Fitting a nanobody to an eel RING domain

The chemical problem at this site was how to cover greasy side chains while satisfying the polar groups among them. The target, a RING-type domain-containing protein from Anguilla anguilla, presented hydrophobic strands beside charged residues on a helix and in loops. Nothing was tested at the bench: all structures and binding effects here are a model's predictions.

Target sequence: MHTCSVCRNIMDQPVIAFCCLGIVGCKVCVQNQLQSSNECMKCQRPCSSQSIFEASDLQDRLRLIRQEIQEKF

Starting nanobody: QVQLQESGGGLVQAGGSLRLSCAASGSTSDILATGWYRQAPGKLRELVAAITSGGKARYADSVKGRFTISRDNAKNTVYLQMNSLKAEDTAVYYCNANDYADFRETHYWGQGTQVTVSS

In silico complex, binder last:
């Protein structure tokens, strides 16, 4: 599962939430959702923008997937 | 598949220190983050510290300044250095890894290690 459930694109700057130690989506998409909700969209526990951190190793792998898709089209 | 083995728990006096180890084996190259949870009798399991594969760490407010999470990539091991231990730190401590293999997120758990802080 390499797409963001909010924007439906391949995740860009994927983030992990401290409340569940889970991948939640793109940094921008998650930050925007947290402006209108104080809950993690994965585990529904209280969550804020201070509770997310970047999964930079995953970002590198997602970049390679984007390149492969572009080369096919 | 990832297997996690905790070690380093035990009995310690209040104010003392312990270092927990979480050794990962198996297909470990896709672990994105590792965390330490704890659960005291009659209480819910809580995340106390987590570290990403890139080295970023976060802590629960109750342990900030006393606990330090770190990783040794060569040994596939995550450590929890616990200083200034208090009676309320008494719990079973569990290691959890978020593994992202084949674009599938899987959480693996260790068996737990008991930490008991005597006053």
């Amino acid at each position: 599962m390499h797409t963001c459930s909010v924007c439906r694109n391949i995740m860009d700057q994927p983030v992990i939430a401290f409340c569940c130690l889970g991948i939640v989506g793109c940094k921008v998409c998650v930050q925007n959702q947290l402006q209108s909700s104080n809950e993690c969209m994965k585990c529904q526990r209280p969550c804020s923008s201070q509770s997310i951190f970047e999964a930079s190793d995953l970002q590198d792998r997602l970049r390679l997937i984007r390149q492969e898709i572009q080369e096919k089209f | 598949q990832v297997q996690l083995q905790e070690s380093g728990g035990g009995l310690v006096q209040a104010g003392g220190s312990l270092r927990l180890s979480c050794a990962a084996s198996g297909s470990t190259s896709d672990i994105l983050a590792t965390g330490w949870y704890r659960q005291a009798p009659g209480k819910l399991r809580e995340l106390v510290a987590a570290i990403t594969s890139g080295g970023k760490a976060r802590y629960a407010d109750s342990v900030k300044g006393r606990f330090t999470i770190s990783r040794d990539n060569a040994k596939n091991t995550v450590y929890l250095q616990m200083n200034s231990l208090k009676a309320e730190d008494t719990a079973v401590y569990y290691c959890n890894a978020n593994d992202y293999a084949d674009f599938r997120e899987t959480h693996y758990w260790g068996q737990g290690t008991q930490v008991t802080v005597s006053s």

Numbering is sequential along each chain, without an antibody scheme. Substitutions always belong to the binder, and target residues are identified as such.

1. The first variant combined L32F, A50T, Y59F and Y100S. L32 and Y100 had rested on target I23 and L58, with Y100 also hydrogen-bonding to the target's M1 backbone; A50 met target F18, which Y59 grazed. It scored far below the starting design. The model could not place it reliably, leaving the cause unresolved.

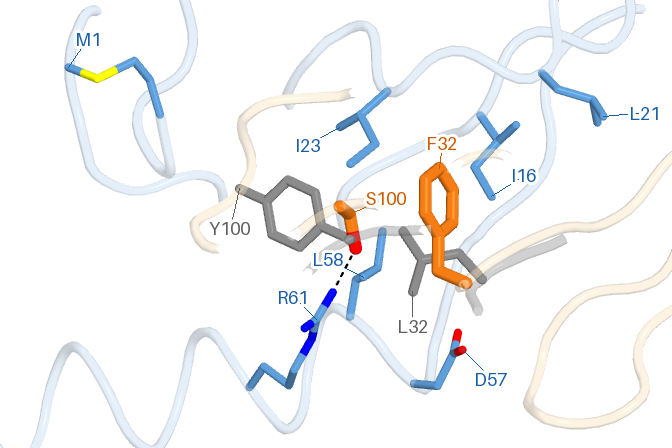
L32F and Y100S near target M1, I23 and L58, with old side chains gray, new ones orange and target residues blue. Here and below, any dashes link polar atoms that lie close in one sampled model; the discussion ignores those that don't recur across predictions.

2. G35W and H107W changed two neighbors of target L21, which G35 brushed and H107 lay against. Computed binding fell sharply, and no dependable pose emerged. Two large indole rings may have been more than this space could hold.

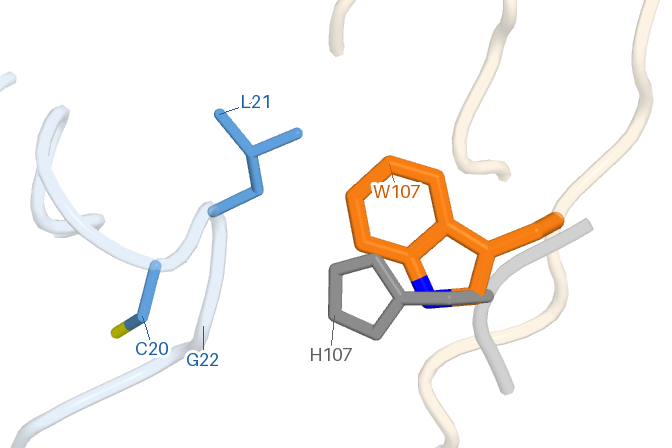
H107W beside target C20, L21 and G22.

3. R104I and H107V replaced an arginine that grazed target M1 and that same histidine over target L21. The variant scored below the start. Neither new residue held a steady contact, and A50 replaced A33 against target L21. Valine was perhaps too short to do the histidine's job.

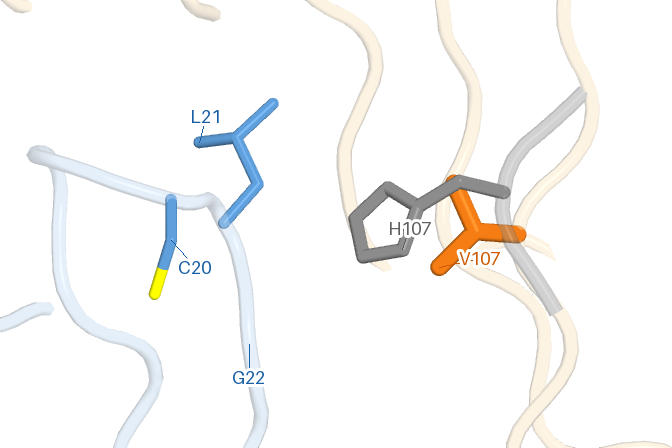
H107V near target C20, L21 and G22.

4. G35L enlarged the glycine near target L21, while Y100F removed the hydroxyl from the tyrosine bonded to the target's M1 backbone. Computed binding went far down, with no trustworthy pose. Both variants that enlarged G35 had fared this way, suggesting crowding, though neither isolated it.

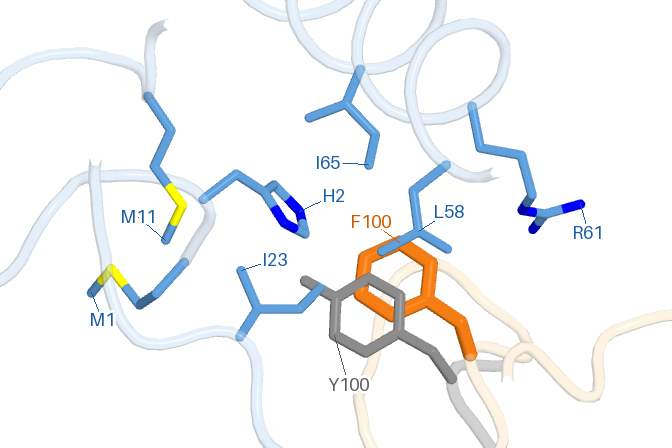
Y100F among target M1, H2, I23 and L58.

5. T28V and T34I changed CDR1 threonines, the first without a steady contact and the second only skimming target L21. The variant scored about level with the start, which was retained. The new residues were equally peripheral, so their added hydrophobicity probably had little to act on.

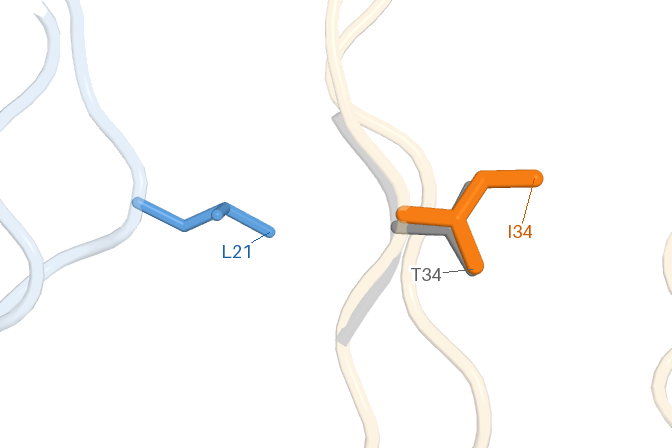
T34I beside target L21.

6. R58M replaced an arginine lying on target F18 and F53, and Y100N replaced the tyrosine spanning target M1, I23 and L58. Computed binding went up, making this the best design so far. M58 kept both rings and added target S51 and I52; a flexible, uncharged chain plausibly suited that aromatic patch. N100 hydrogen-bonded to target H2 and, through its backbone, to target R61. F103 gained target L58 and L62 but lost its backbone bond to target M1. Either substitution could have driven the gain.

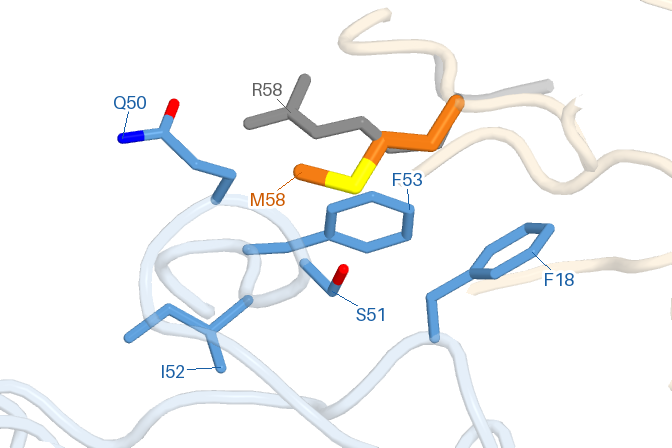
R58M with target F18, S51, I52 and F53.

7. Next came D30F, K56S, N98L and A101P. D30 had formed a salt bridge with target R61, K56 lay on target F53, N98 hydrogen-bonded to the target's L21 backbone, and A101 had no steady partner. The variant scored above the best design so far, and all four were carried forward. F30 lay against target R61, while S56 and P101 made only glancing contacts. L98 settled onto target I16, L21 and I23, and H107 now bonded to the target's L21 backbone. Covering that greasy strand surface while still satisfying its backbone may have helped.

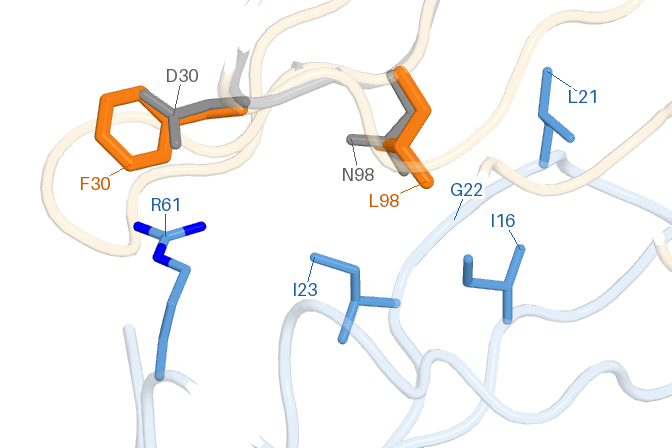
N98L and D30F with target I16, L21, I23 and R61.

8. T52V, S56W, N100Y and F103L followed. T52 sat on target F53, which S56 brushed; N100 met target I23 and R61; F103 stretched from the target's N-terminus to its helix. Computed binding went down. V52 and W56 contacted target F53, and Y100 bonded to the target's M1 and H2 backbone, but L103 kept only target H2 and I65, and L98 lost target L21. Those losses perhaps outweighed the additions.

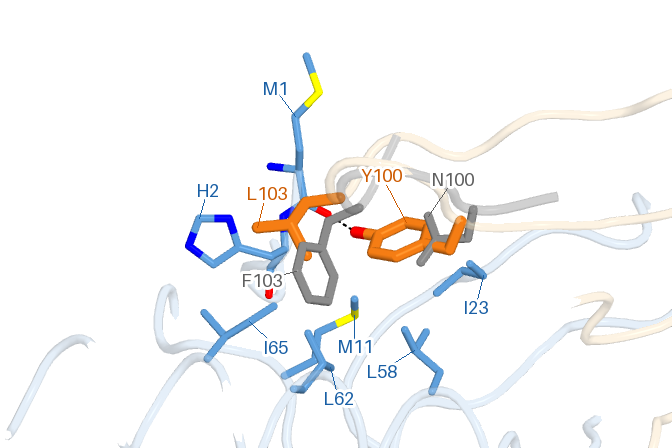
F103L and N100Y near target M1, H2, I23, L58 and I65.

9. T34P and N96L altered residues at the fringe of target L21. This variant scored well below the best design so far. L96 reached target L21, but H107 stopped packing there and P34 had no steady contact. Leucine may have displaced the histidine, or proline, lacking a backbone NH, may have disturbed the binder's strand.

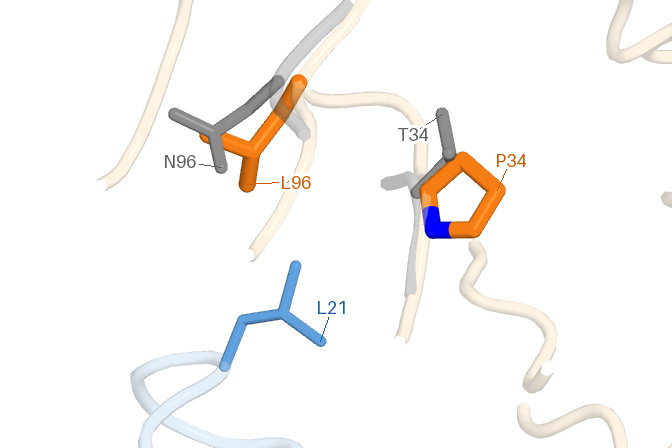
N96L and T34P around target L21.

10. L32Y replaced the leucine on target I23 and L58, and F103G stripped away the ring touching target H2, L58, R61, L62 and I65. Computed binding rose, and the pair joined the best design so far. Y32 lay along target D57 and L58 and hydrogen-bonded to target R61, a plausible match for a partly charged helix. G103 made little contact, but D102 took over the backbone bond to target M1, perhaps helped by glycine's flexibility.

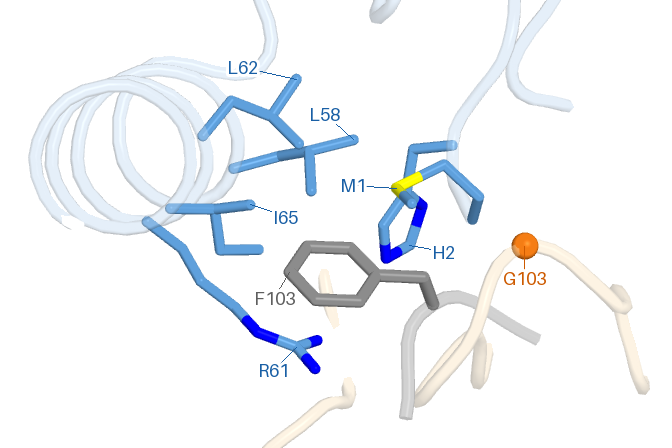
F103G near target M1, H2, L58, R61, L62 and I65.

11. F30G, T52S, G54D and D102Y were made together. F30 had covered target R61, T52 met target F53, G54 skimmed target S56 and D57, and D102 held the target's M1 backbone. A large drop in computed binding followed. S52 kept its contact and D54 bonded to target S56, but G30 lost target R61, as did the P101 backbone, and Y102 only grazed the target's N-terminus. Loosening both anchors probably contributed.

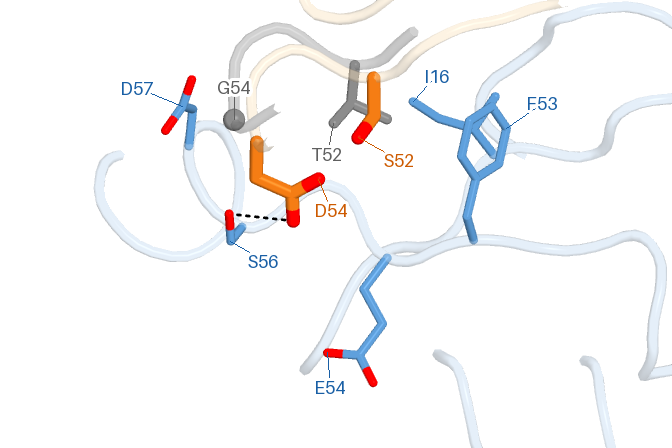
T52S and G54D near target F53, S56 and D57.

12. Y32F removed the hydroxyl from the tyrosine bonded to target R61, and M58I branched the side chain covering target F18, S51, I52 and F53. The variant scored far below the best design so far and could not be positioned with confidence. A missing hydrogen bond or a poorer shape could have been responsible.

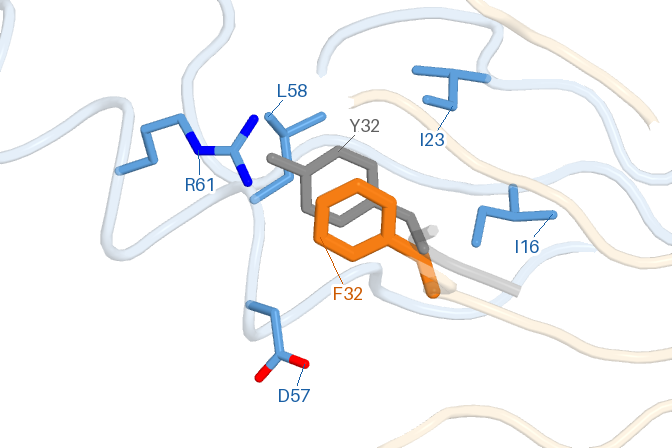
Y32F near target D57, L58 and R61.

13. Y32L, M58R, N100Y and G103F restored starting residues. Y32 had faced the target's helix, M58 its aromatic patch, N100 its I23 and G103, lightly, its N-terminus. Computed binding dropped steeply. The restored residues largely resumed their old contacts, and R58 added bonds to the target's Q50 and I52 backbone, but the backbone bonds from P101 to target R61 and D102 to target M1 vanished. Larger side chains apparently could not compensate for the lost arrangement.

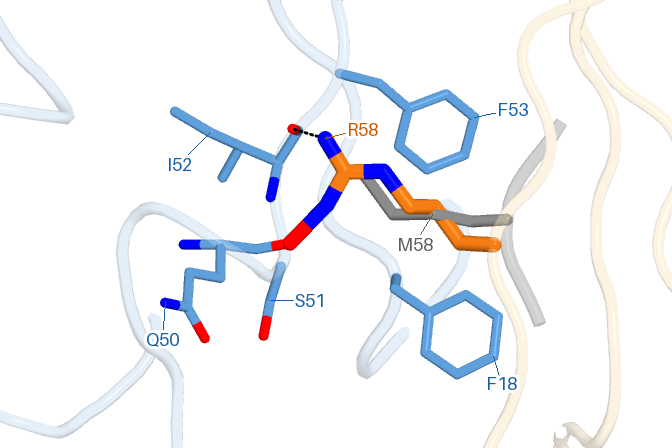
M58R with target F18, Q50, I52 and F53.

14. Another variant carried A50V, T52E, Y59N and L98E. A50 touched target F18 and F53, T52 met target F53, Y59 brushed target F18, and L98 covered target I16, G22 and I23. It scored far below the best design so far. V50 added target L21, E52 bonded to target S56, and N59 stayed marginal. E98 touched only target L21, while Y32 left the helix for target I16, L21 and I23. Putting carboxylates against hydrophobic surface was a likely cost.

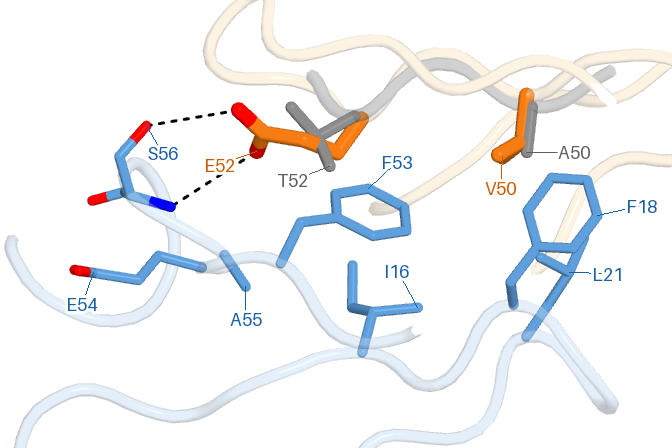
T52E and A50V near target F18, L21, F53 and S56.

15. S56N and G103L enlarged residues that lightly touched target F53 and the target's N-terminus, respectively. Computed binding declined. N56 remained peripheral, while L103 reached target M1, H2, R61 and I65, and D102 lost its backbone bond to target M1. The loop's shape may have mattered more than the extra packing.

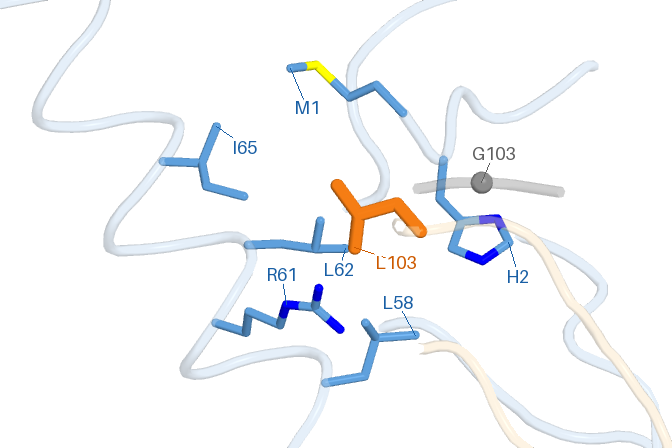
G103L among target M1, H2, R61 and I65.

16. A50D and T52D changed the alanine against target F18 and F53 and the threonine against target F53. The pair scored far below the best design so far, without a reliable pose. Aromatic rings offer little to repay a carboxylate for its lost water, which may explain the fall.

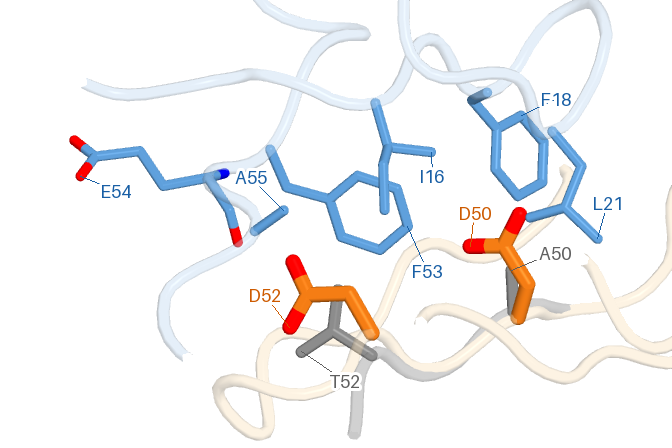
T52D and A50D near target F18 and F53, with the variant laid onto the earlier design's pose.

17. M58R, N100H, G103Y and E105L came together. M58 covered the target's aromatic patch, N100 met target I23, and G103 skimmed target M1 and H2. E105 bonded to the target's I23 backbone and formed a salt bridge with target K42. Computed binding went far down, and the placement was uncertain. Leucine could make neither of those polar bonds, though any of the four substitutions might have contributed.

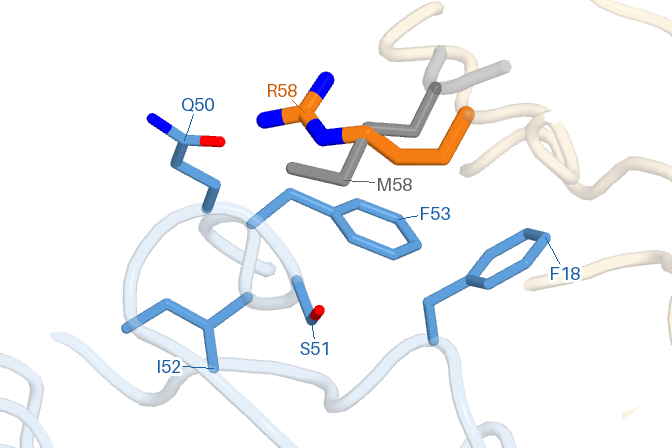
M58R beside target F18, S51, I52 and F53.

18. S53D changed a serine hydrogen-bonded to target D57, and A57L an alanine grazing target F53. The variant scored below the best design so far. D53 bonded to the target's S56 and D57 backbone but sat close to the negative charge of target D57, suggesting repulsion. L57 found no steady partner, and P101 lost its bond to target R61.

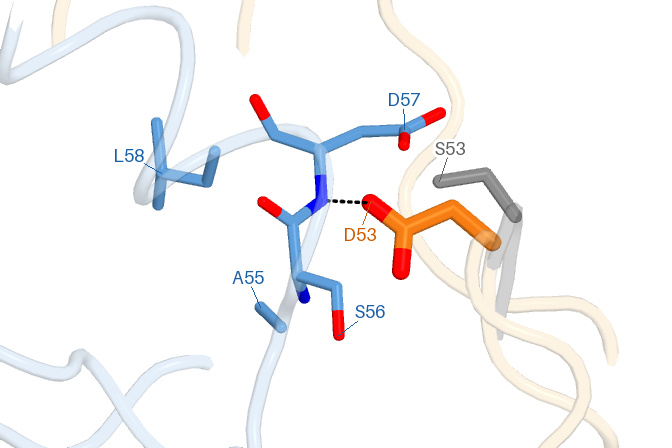
S53D beside target S56 and D57.

The best design overall was variant 10, carrying D30F, L32Y, K56S, R58M, N98L, Y100N, A101P and F103G. Its computed binding was far above the start, with a confidently predicted interface.

Final sequence: QVQLQESGGGLVQAGGSLRLSCAASGSTSFIYATGWYRQAPGKLRELVAAITSGGSAMYADSVKGRFTISRDNAKNTVYLQMNSLKAEDTAVYYCNALDNPDGRETHYWGQGTQVTVSS

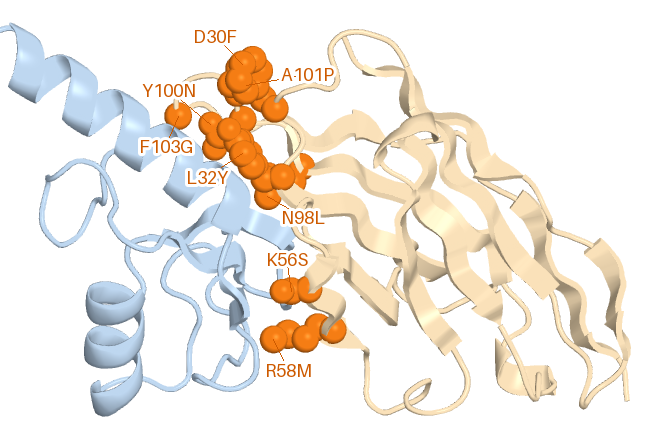
The final complex, with the target pale blue, the binder pale orange and side chains that differ from the start as orange spheres.

So what did this target want? With the caution that substitutions always came in groups, the predictions favored uncharged side chains over its hydrophobic center: L47, a small A50, T52 and a flexible M58 around target F18 and F53, and L98 over target I16 and I23. At the helix they favored aromatic F30 and Y32 against target R61, the tyrosine supplying a hydrogen bond, and a neutral S53 beside target D57.

In CDR3 they favored a compact N100 and G103, with the P101 and D102 backbones bonding to target R61 and M1. E105 supplied a negative charge for target K42, and H107 both covered target L21 and bonded to its backbone. The predictions argued against acids at binder positions 50, 52, 53 and 98, bulk at 35, 100 and 103, and proline at 34 combined with leucine at 96.